Q: The target is the PpiC domain of the chaperone SurA from Pseudoalteromonas atlantica, with this sequence: QAEYHLGHILIGFPPEPTDEDVSKAKDTAEKVLELLNNGSEFAKIATASSSGSKALEGGDLGWMNINSMPTLFAEAVQGTSKDDLIGPIRSGAGFHVLKIID

The binder is a nanobody that starts as: QVQLVESGGGLVQPGGSLRLSCAASGFTFSEYFMTWVRQAPGKGPEWIATIFSSGLTYYDDSTKGRFTISRDNAKNTLYLQMTSLKPEDTALYYCAKQRYYIKRGGRGRYEYRGPGTQVTVSS

Backbone model:
């Protein structure tokens, strides 16, 4: 069973978001990916920008078995390698960006 | 039914230019990341460039500055403008539909890809 050390950033939107709320959140998530691709440190971006529960811990979700992570993330991480960035992945809470830390 | 059909390939001399097109249908084109990949004979797939749904672009270092990825969401079409072509650019070029951006270390995990268009750079 594969395990992944995941970093996580959530760019949230309110419940029942308007089209504008969704569009702004998507644009922000894509900008986050741009910054990370250009060498920005994942933990600093997470602390500054994430609405996720681990934001103040640099987005660190720890090691997760593929069978115990949300299905949405499990589908996205399969076949990835260390340092890969994944996203934006939409959920009811917003747009998610993942990093394969290890 | 998802379809991706590449065109615009051909035989060109070194230093020449080509513009590849990828006509997409069967999905909401504007919501997906689109990618160009090439494969030379006897080699594995090589990622070239990805364009985000927002229009942001990323390139492999080997083609950066010579190739430009773009999209026209109104026409459901992805493009690759290639300039300063070299013999090592000879390959089958195909476009791919992605649900998520995955930085190139992910081996090109694509939901769907087209059959490709051949580019041959030779004297």
């Amino acid at each position: 069973q594969a395990e992944y050390h995941l970093g996580h950033i959530l760019i949230g939107f309110p419940p029942e978001p308007t089209d504008e709320d969704v569009s702004k959140a998507k644009d922000t998530a894509e900008k986050v990916l741009e910054l990370l691709n250009n060498g920005s440190e994942f933990a600093k971006i997470a602390t500054a920008s994430s609405s996720g529960s681990k934001a103040l811990e640099g987005g660190d979700l720890g090691w997760m078995n593929i069978n115990s992570m949300p299905t949405l993330f499990a589908e996205a991480v399969q076949g990835t390698s260390k340092d890969d960035l994944i996203g934006p992945i939409r959920s009811g809470a917003g747009f998610h960006v993942l990093k394969i830390i290890d | 039914q998802v379809q991706l059909v590449e065109s615009g390939g051909g035989l060109v001399q070194p230093g020449g230019s080509l513009r590849l097109s990828c006509a997409a249908s069967g999905f909401t084109f504007s919501e997906y990341f689109m990618t160009w990949v090439r494969q030379a004979p006897g080699k594995g797939p090589e990622w070239i460039a990805t364009i985000f749904s927002s229009g942001l672009t990323y390139y492999d270092d080997s083609t950066k500055g010579r190739f430009t990825i773009s999209r026209d969401n109104a026409k459901n079409t992805l493009y690759l403008q290639m300039t300063s072509l070299k013999p090592e650019d000879t390959a089958l070029y195909y476009c791919a539909k992605q649900r998520y951006y995955i930085k190139r270390g992910g081996r090109g995990r694509y939901e769907y890809r087209g059959p490709g268009t051949q580019v041959t750079v030779s004297s």

Which site is in play?

A: A surface combining a helix around target E30, a strand around L85 and a helix and loop near A76. All structures and binding outcomes here are computed, not measured. Numbering is sequential along each chain and follows no antibody scheme.

Q: Imagine a variant with Y101→L/R109→Y in the binder's CDR3. How would its affinity compare with the start?

A: The start has no reliable pose, so the old contacts are unknown. Predicted affinity is lower. The variant cannot be placed either, and neither replacement can be blamed individually.

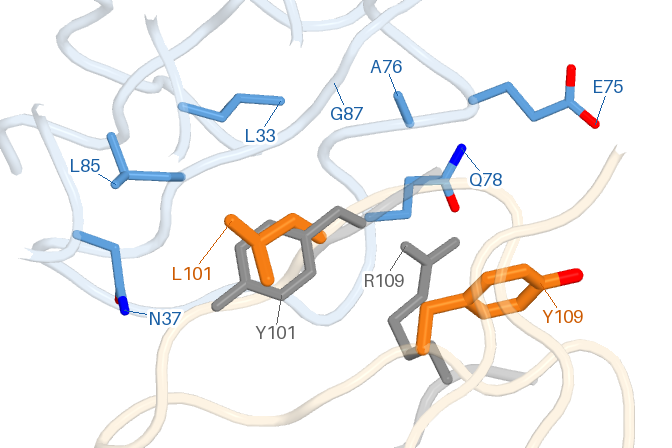
Y101→L/R109→Y near target L33, N37, A76 and Q78, with old side chains gray, new ones orange and target residues blue. Dashes in these pictures mark polar contacts in a single prediction; the discussion ignores those that don't recur across predictions.

Q: Is Y58→F/Y101→G, spanning CDR2 and CDR3, an upgrade on the start?

A: No, a predicted downgrade. The pose remains uncertain, so contacts offer no explanation.

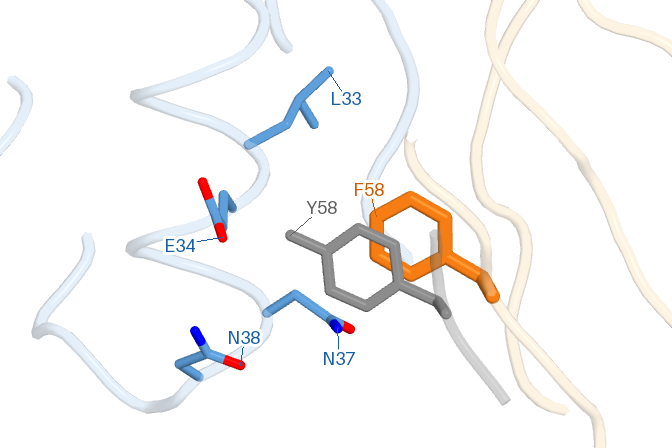
Y58→F near target L33, E34, N37 and N38.

Q: Is Y101→G alone expected to keep, gain or lose binding?

A: It is expected to lose binding, again without a dependable pose. Removing this tyrosine side chain is costly even with binder Y58 intact, which suggests that it supports the interface or the loop's shape.

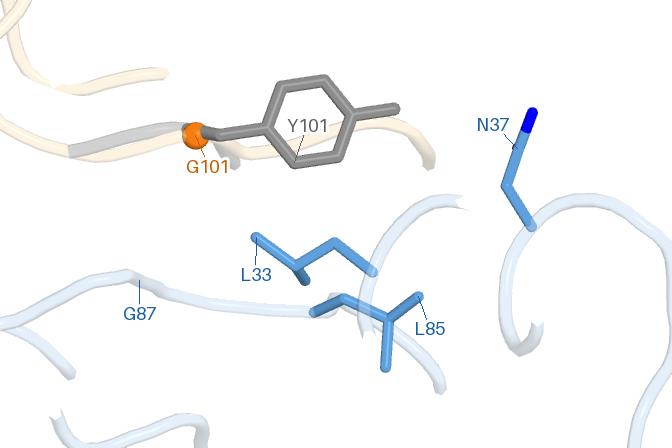
Y101→G near target L33, N37, L85 and G87.

Q: Would S54→R in CDR2 bind less well than the start?

A: No, about as well in the prediction, so the start stays. The arginine lies against target E30 and forms a salt bridge with E34, without an evident net benefit.

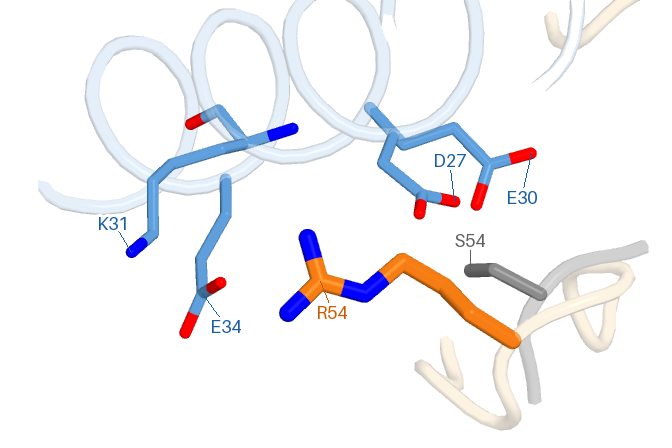
S54→R near target D27, E30, K31 and E34.

Q: Suppose CDR2 carries F52→S/L56→F instead. How would affinity compare?

A: Predicted affinity is higher, making this the best design so far. Binder S52 touches and hydrogen-bonds to target E30, while F56 rests against target E30, K31 and E34. A small polar residue may fit beside the glutamate while the ring covers the hydrocarbon parts of those charged side chains, but the credit cannot be divided.

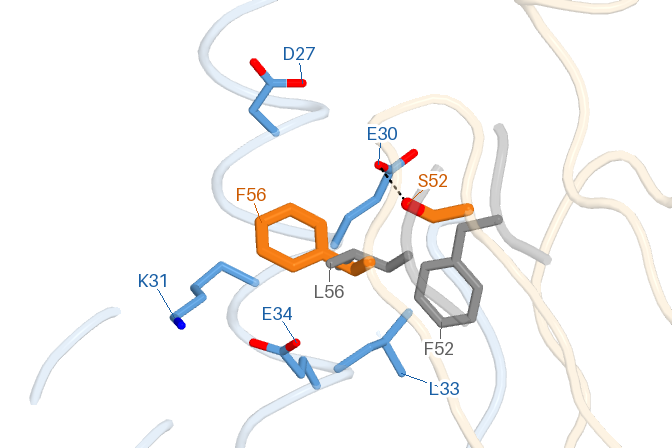
F52→S/L56→F near target E30, K31 and E34.

Q: With that pair carried forward, is S53→H an upgrade?

A: Binder S53 hydrogen-bonds to target K26 and E30. Histidine is a large predicted downgrade, and the binder can no longer be placed reliably. The ring is probably too bulky for this polar spot.

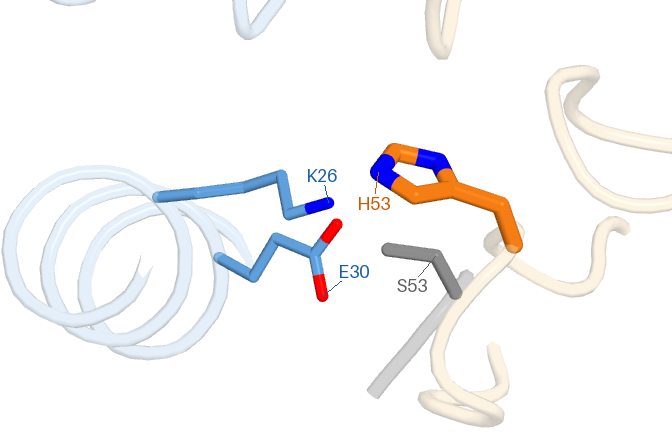
S53→H near target K26 and E30.

Q: Should Y58→H keep, gain or lose binding?

A: Binder Y58 lies against target L33, E34 and N37 and hydrogen-bonds to the E30 backbone. The variant is expected to keep about the same binding and is not adopted. Histidine touches and hydrogen-bonds to target N37, while binder Y101 loses its bond to that residue, so gains and losses may cancel.

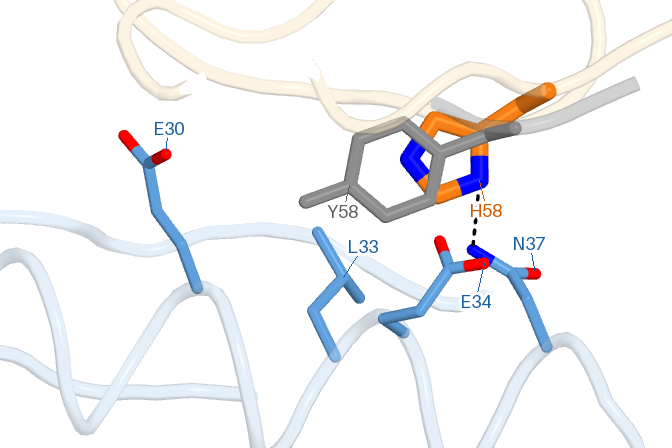
Y58→H near target E30, L33, E34 and N37.

Q: Would F56→S/Y58→W bind less well than the best design so far?

A: Together, the existing rings cover target E30, K31, L33, E34 and N37. Yes, it is predicted to bind less well, and its pose is uncertain. Serine may give up useful packing, or tryptophan may crowd the helix; this variant cannot separate the two.

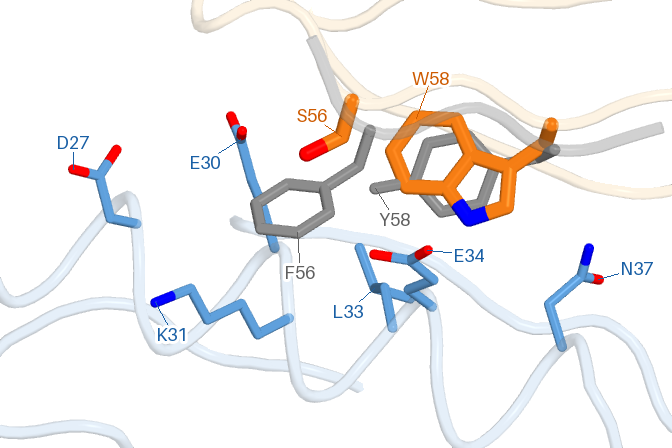
F56→S/Y58→W near target E30, K31, L33, E34 and N37.

Q: Picture R104→K in CDR3 as the only change. Where would affinity stand?

A: Binder R104 forms a salt bridge with target D84. Computed affinity is roughly unchanged, and arginine stays. Lysine only grazes D84, while binder Y101 gains contact with target L85. This particular salt bridge seems dispensable.

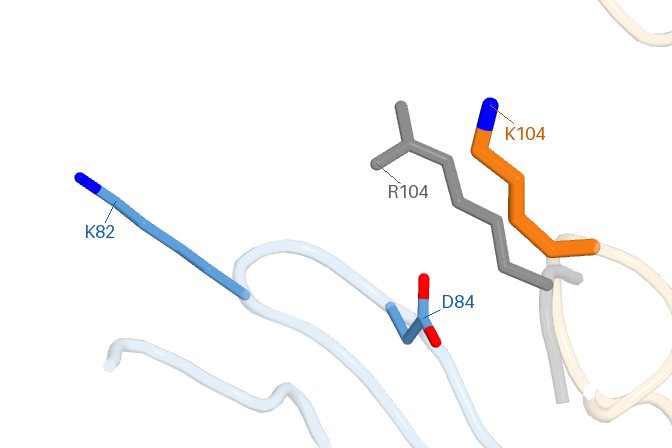
R104→K near target K82 and D84.

Q: Is Y101→R an upgrade?

A: Binder Y101 rests on target L33, hydrogen-bonds to N37 and pairs backbone to backbone with G87. Arginine is a predicted downgrade. It keeps those contacts, but binder S52 and Y58 lose some packing, and K103 loses its backbone bond to target L85. The aromatic ring may seat the surrounding interface better than a flexible, charged chain does.

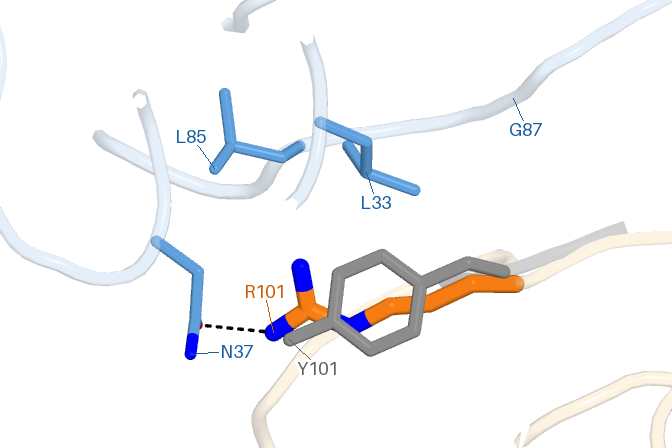
Y101→R near target L33, N37, L85 and G87.

Q: Is K103→F likely to keep, gain or lose binding?

A: Binder K103 meets target L85 through a hydrogen bond between their backbones. Binding is predicted to hold about level, so lysine stays. Phenylalanine retains that bond and adds packing against target L33, N37 and L85, but CDR2 loses hydrogen bonds to target K26 and the E30 backbone, perhaps offsetting the gain.

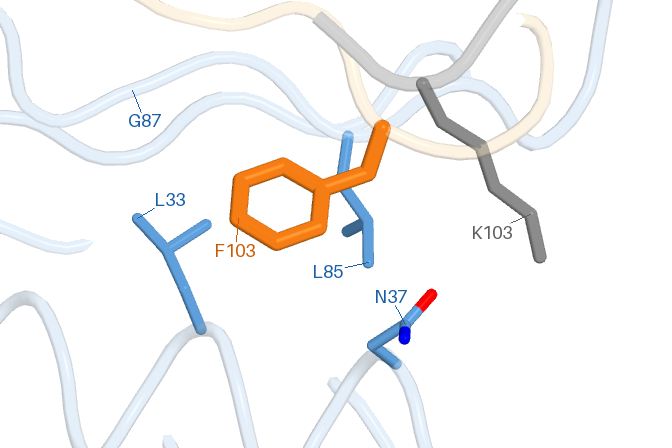
K103→F near target L33, N37, L85 and G87.

Q: Would S52→N bind less well?

A: Binder S52 sits against target E30 and hydrogen-bonds to it. Yes, far less well in the prediction, with no trustworthy pose. Asparagine can also form hydrogen bonds, so its greater size or different geometry is the likelier problem.

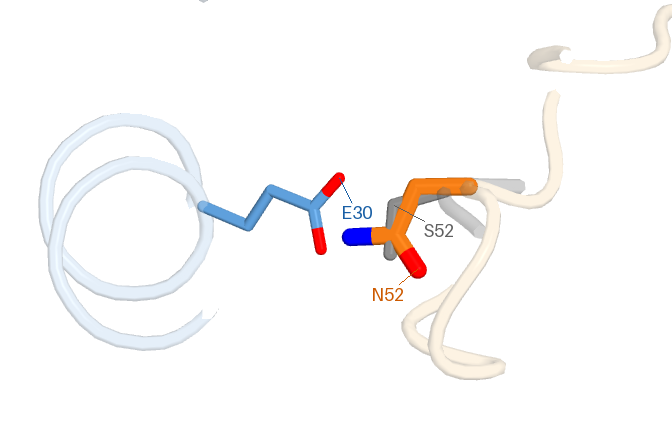
S52→N near target E30.

Q: Imagine changing only S53→T. How would affinity compare?

A: The serine hydrogen-bonds to target K26 and E30. Modelled affinity is higher, and this becomes the best design so far. Threonine has the same partners, so the contacts do not explain the gain. Its branched side chain may hold the hydroxyl steadier without histidine's bulk.

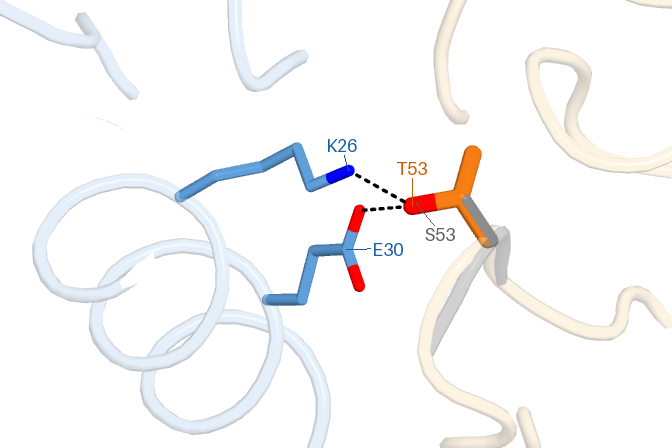
S53→T near target K26 and E30.

Q: On that background, is K103→T an upgrade?

A: In this design, binder K103 only brushes target D84. Yes, it is a large predicted upgrade and is carried forward. Threonine nestles against D84, pairs its backbone with target L85 and also hydrogen-bonds to that backbone through its side chain. Binder R107 gains a salt bridge with D84 and T53 a backbone bond to target E30, though some other contacts with E30 and N37 disappear. A short side chain bearing a hydroxyl plausibly fastens CDR3 to the strand's edge.

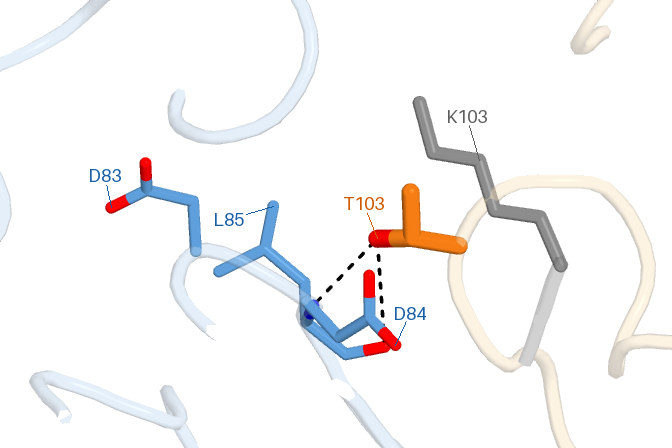
K103→T near target D83, D84 and L85.

Q: Would T103→I keep, gain or lose binding?

A: Binder T103 engages target D84 and the L85 backbone. The variant is expected to lose a great deal of binding. Isoleucine keeps the backbone pairing and contacts target N37 and L85, but the side-chain hydrogen bond and binder R107's salt bridge are gone. Both residues are beta-branched, which points to threonine's hydroxyl and smaller size as its advantage.

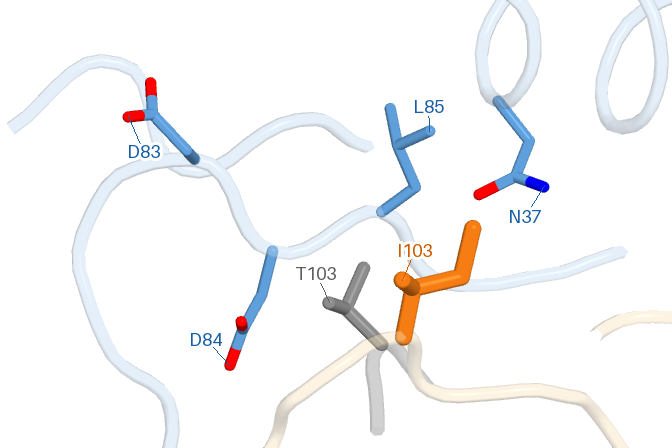
T103→I near target N37, D84 and L85.

Q: Would R109→L bind less well than the best design so far?

A: Binder R109 hydrogen-bonds to the backbone of target A76 and Q78. Yes, predicted binding is weaker. Leucine finds no lasting contact, and binder R107 loses its salt bridge with target D84. The backbone carbonyls here probably call for a long hydrogen-bond donor.

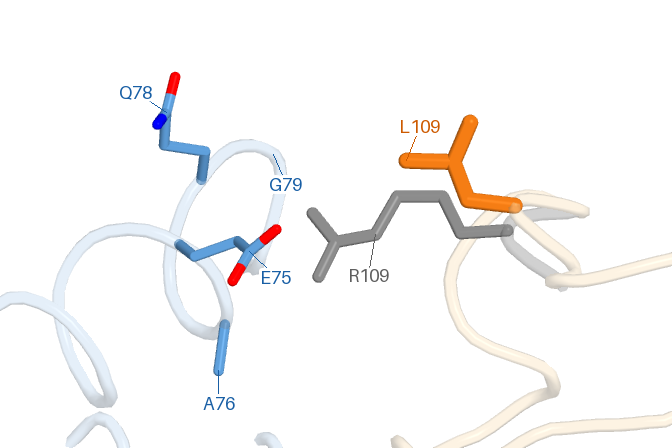
R109→L near target E75, A76, Q78 and G79.

Q: Consider a variant differing only by Y101→A. How would its affinity compare?

A: Binder Y101 now lies on target L33 and pairs with the G87 backbone. Predicted affinity is far lower. Alanine keeps the backbone bond but loses L33, and binder T103 and R107 lose their contacts with target D84. As with arginine, the ring's absence seems to unsettle its neighbors.

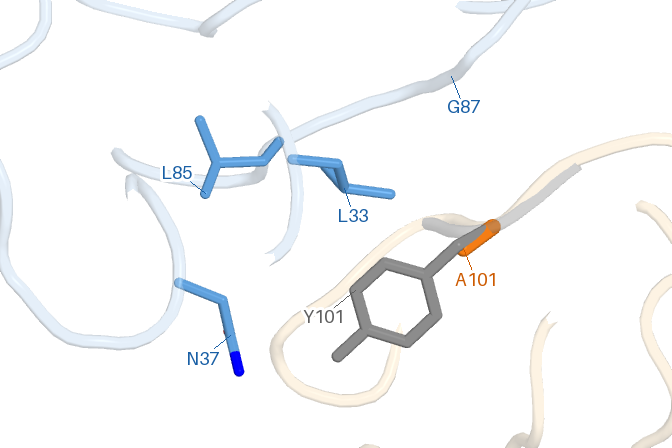
Y101→A near target L33, N37, L85 and G87.

Q: Which design is best overall?

A: The one carrying F52→S/S53→T/L56→F/K103→T, which is predicted to bind far better than the start and has a confidently modelled interface. Its sequence is: QVQLVESGGGLVQPGGSLRLSCAASGFTFSEYFMTWVRQAPGKGPEWIATISTSGFTYYDDSTKGRFTISRDNAKNTLYLQMTSLKPEDTALYYCAKQRYYITRGGRGRYEYRGPGTQVTVSS

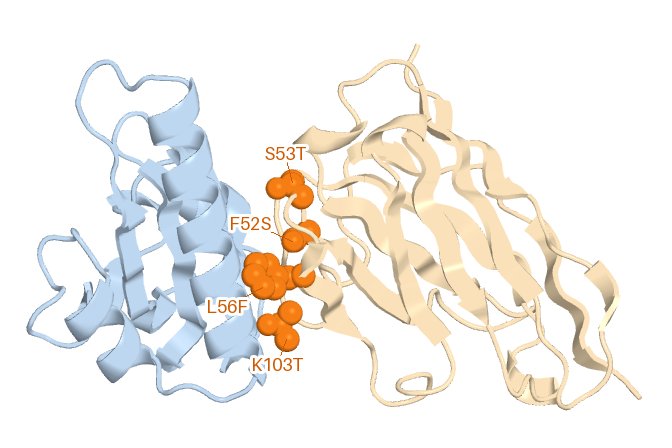
The whole final complex, with the target pale blue, the binder pale orange and side chains that differ from the start as orange spheres.

Q: What does this target want from a binder?

A: At the helix, the predictions favor small hydroxyl side chains gathered around target E30. Binder S52, T53 and S54 all hydrogen-bond to it, with T53 also reaching target K26 and S54 reaching D27. Aromatic binder residues F33, F56 and Y58 cover the neighboring surface.

Along the strand, they favor backbone pairing from binder positions 101 and 103 to target G87 and L85, with tyrosine at 101 to cover target L33 and threonine at 103 to add a side-chain bond. Binder Y100 and I102 pack around target I86, though no variant probes them. Binder R107 pairs with target D84, and R109 donates hydrogen bonds to the backbone of target A76 and Q78.

Arginine at binder position 54, histidine at 58 and lysine at 104 look tolerable in the designs where they appear, but bring no clear benefit. The predictions argue against asparagine at 52, histidine at 53, giving up the ring at 101, and swapping T103 or R109 for a hydrophobic side chain.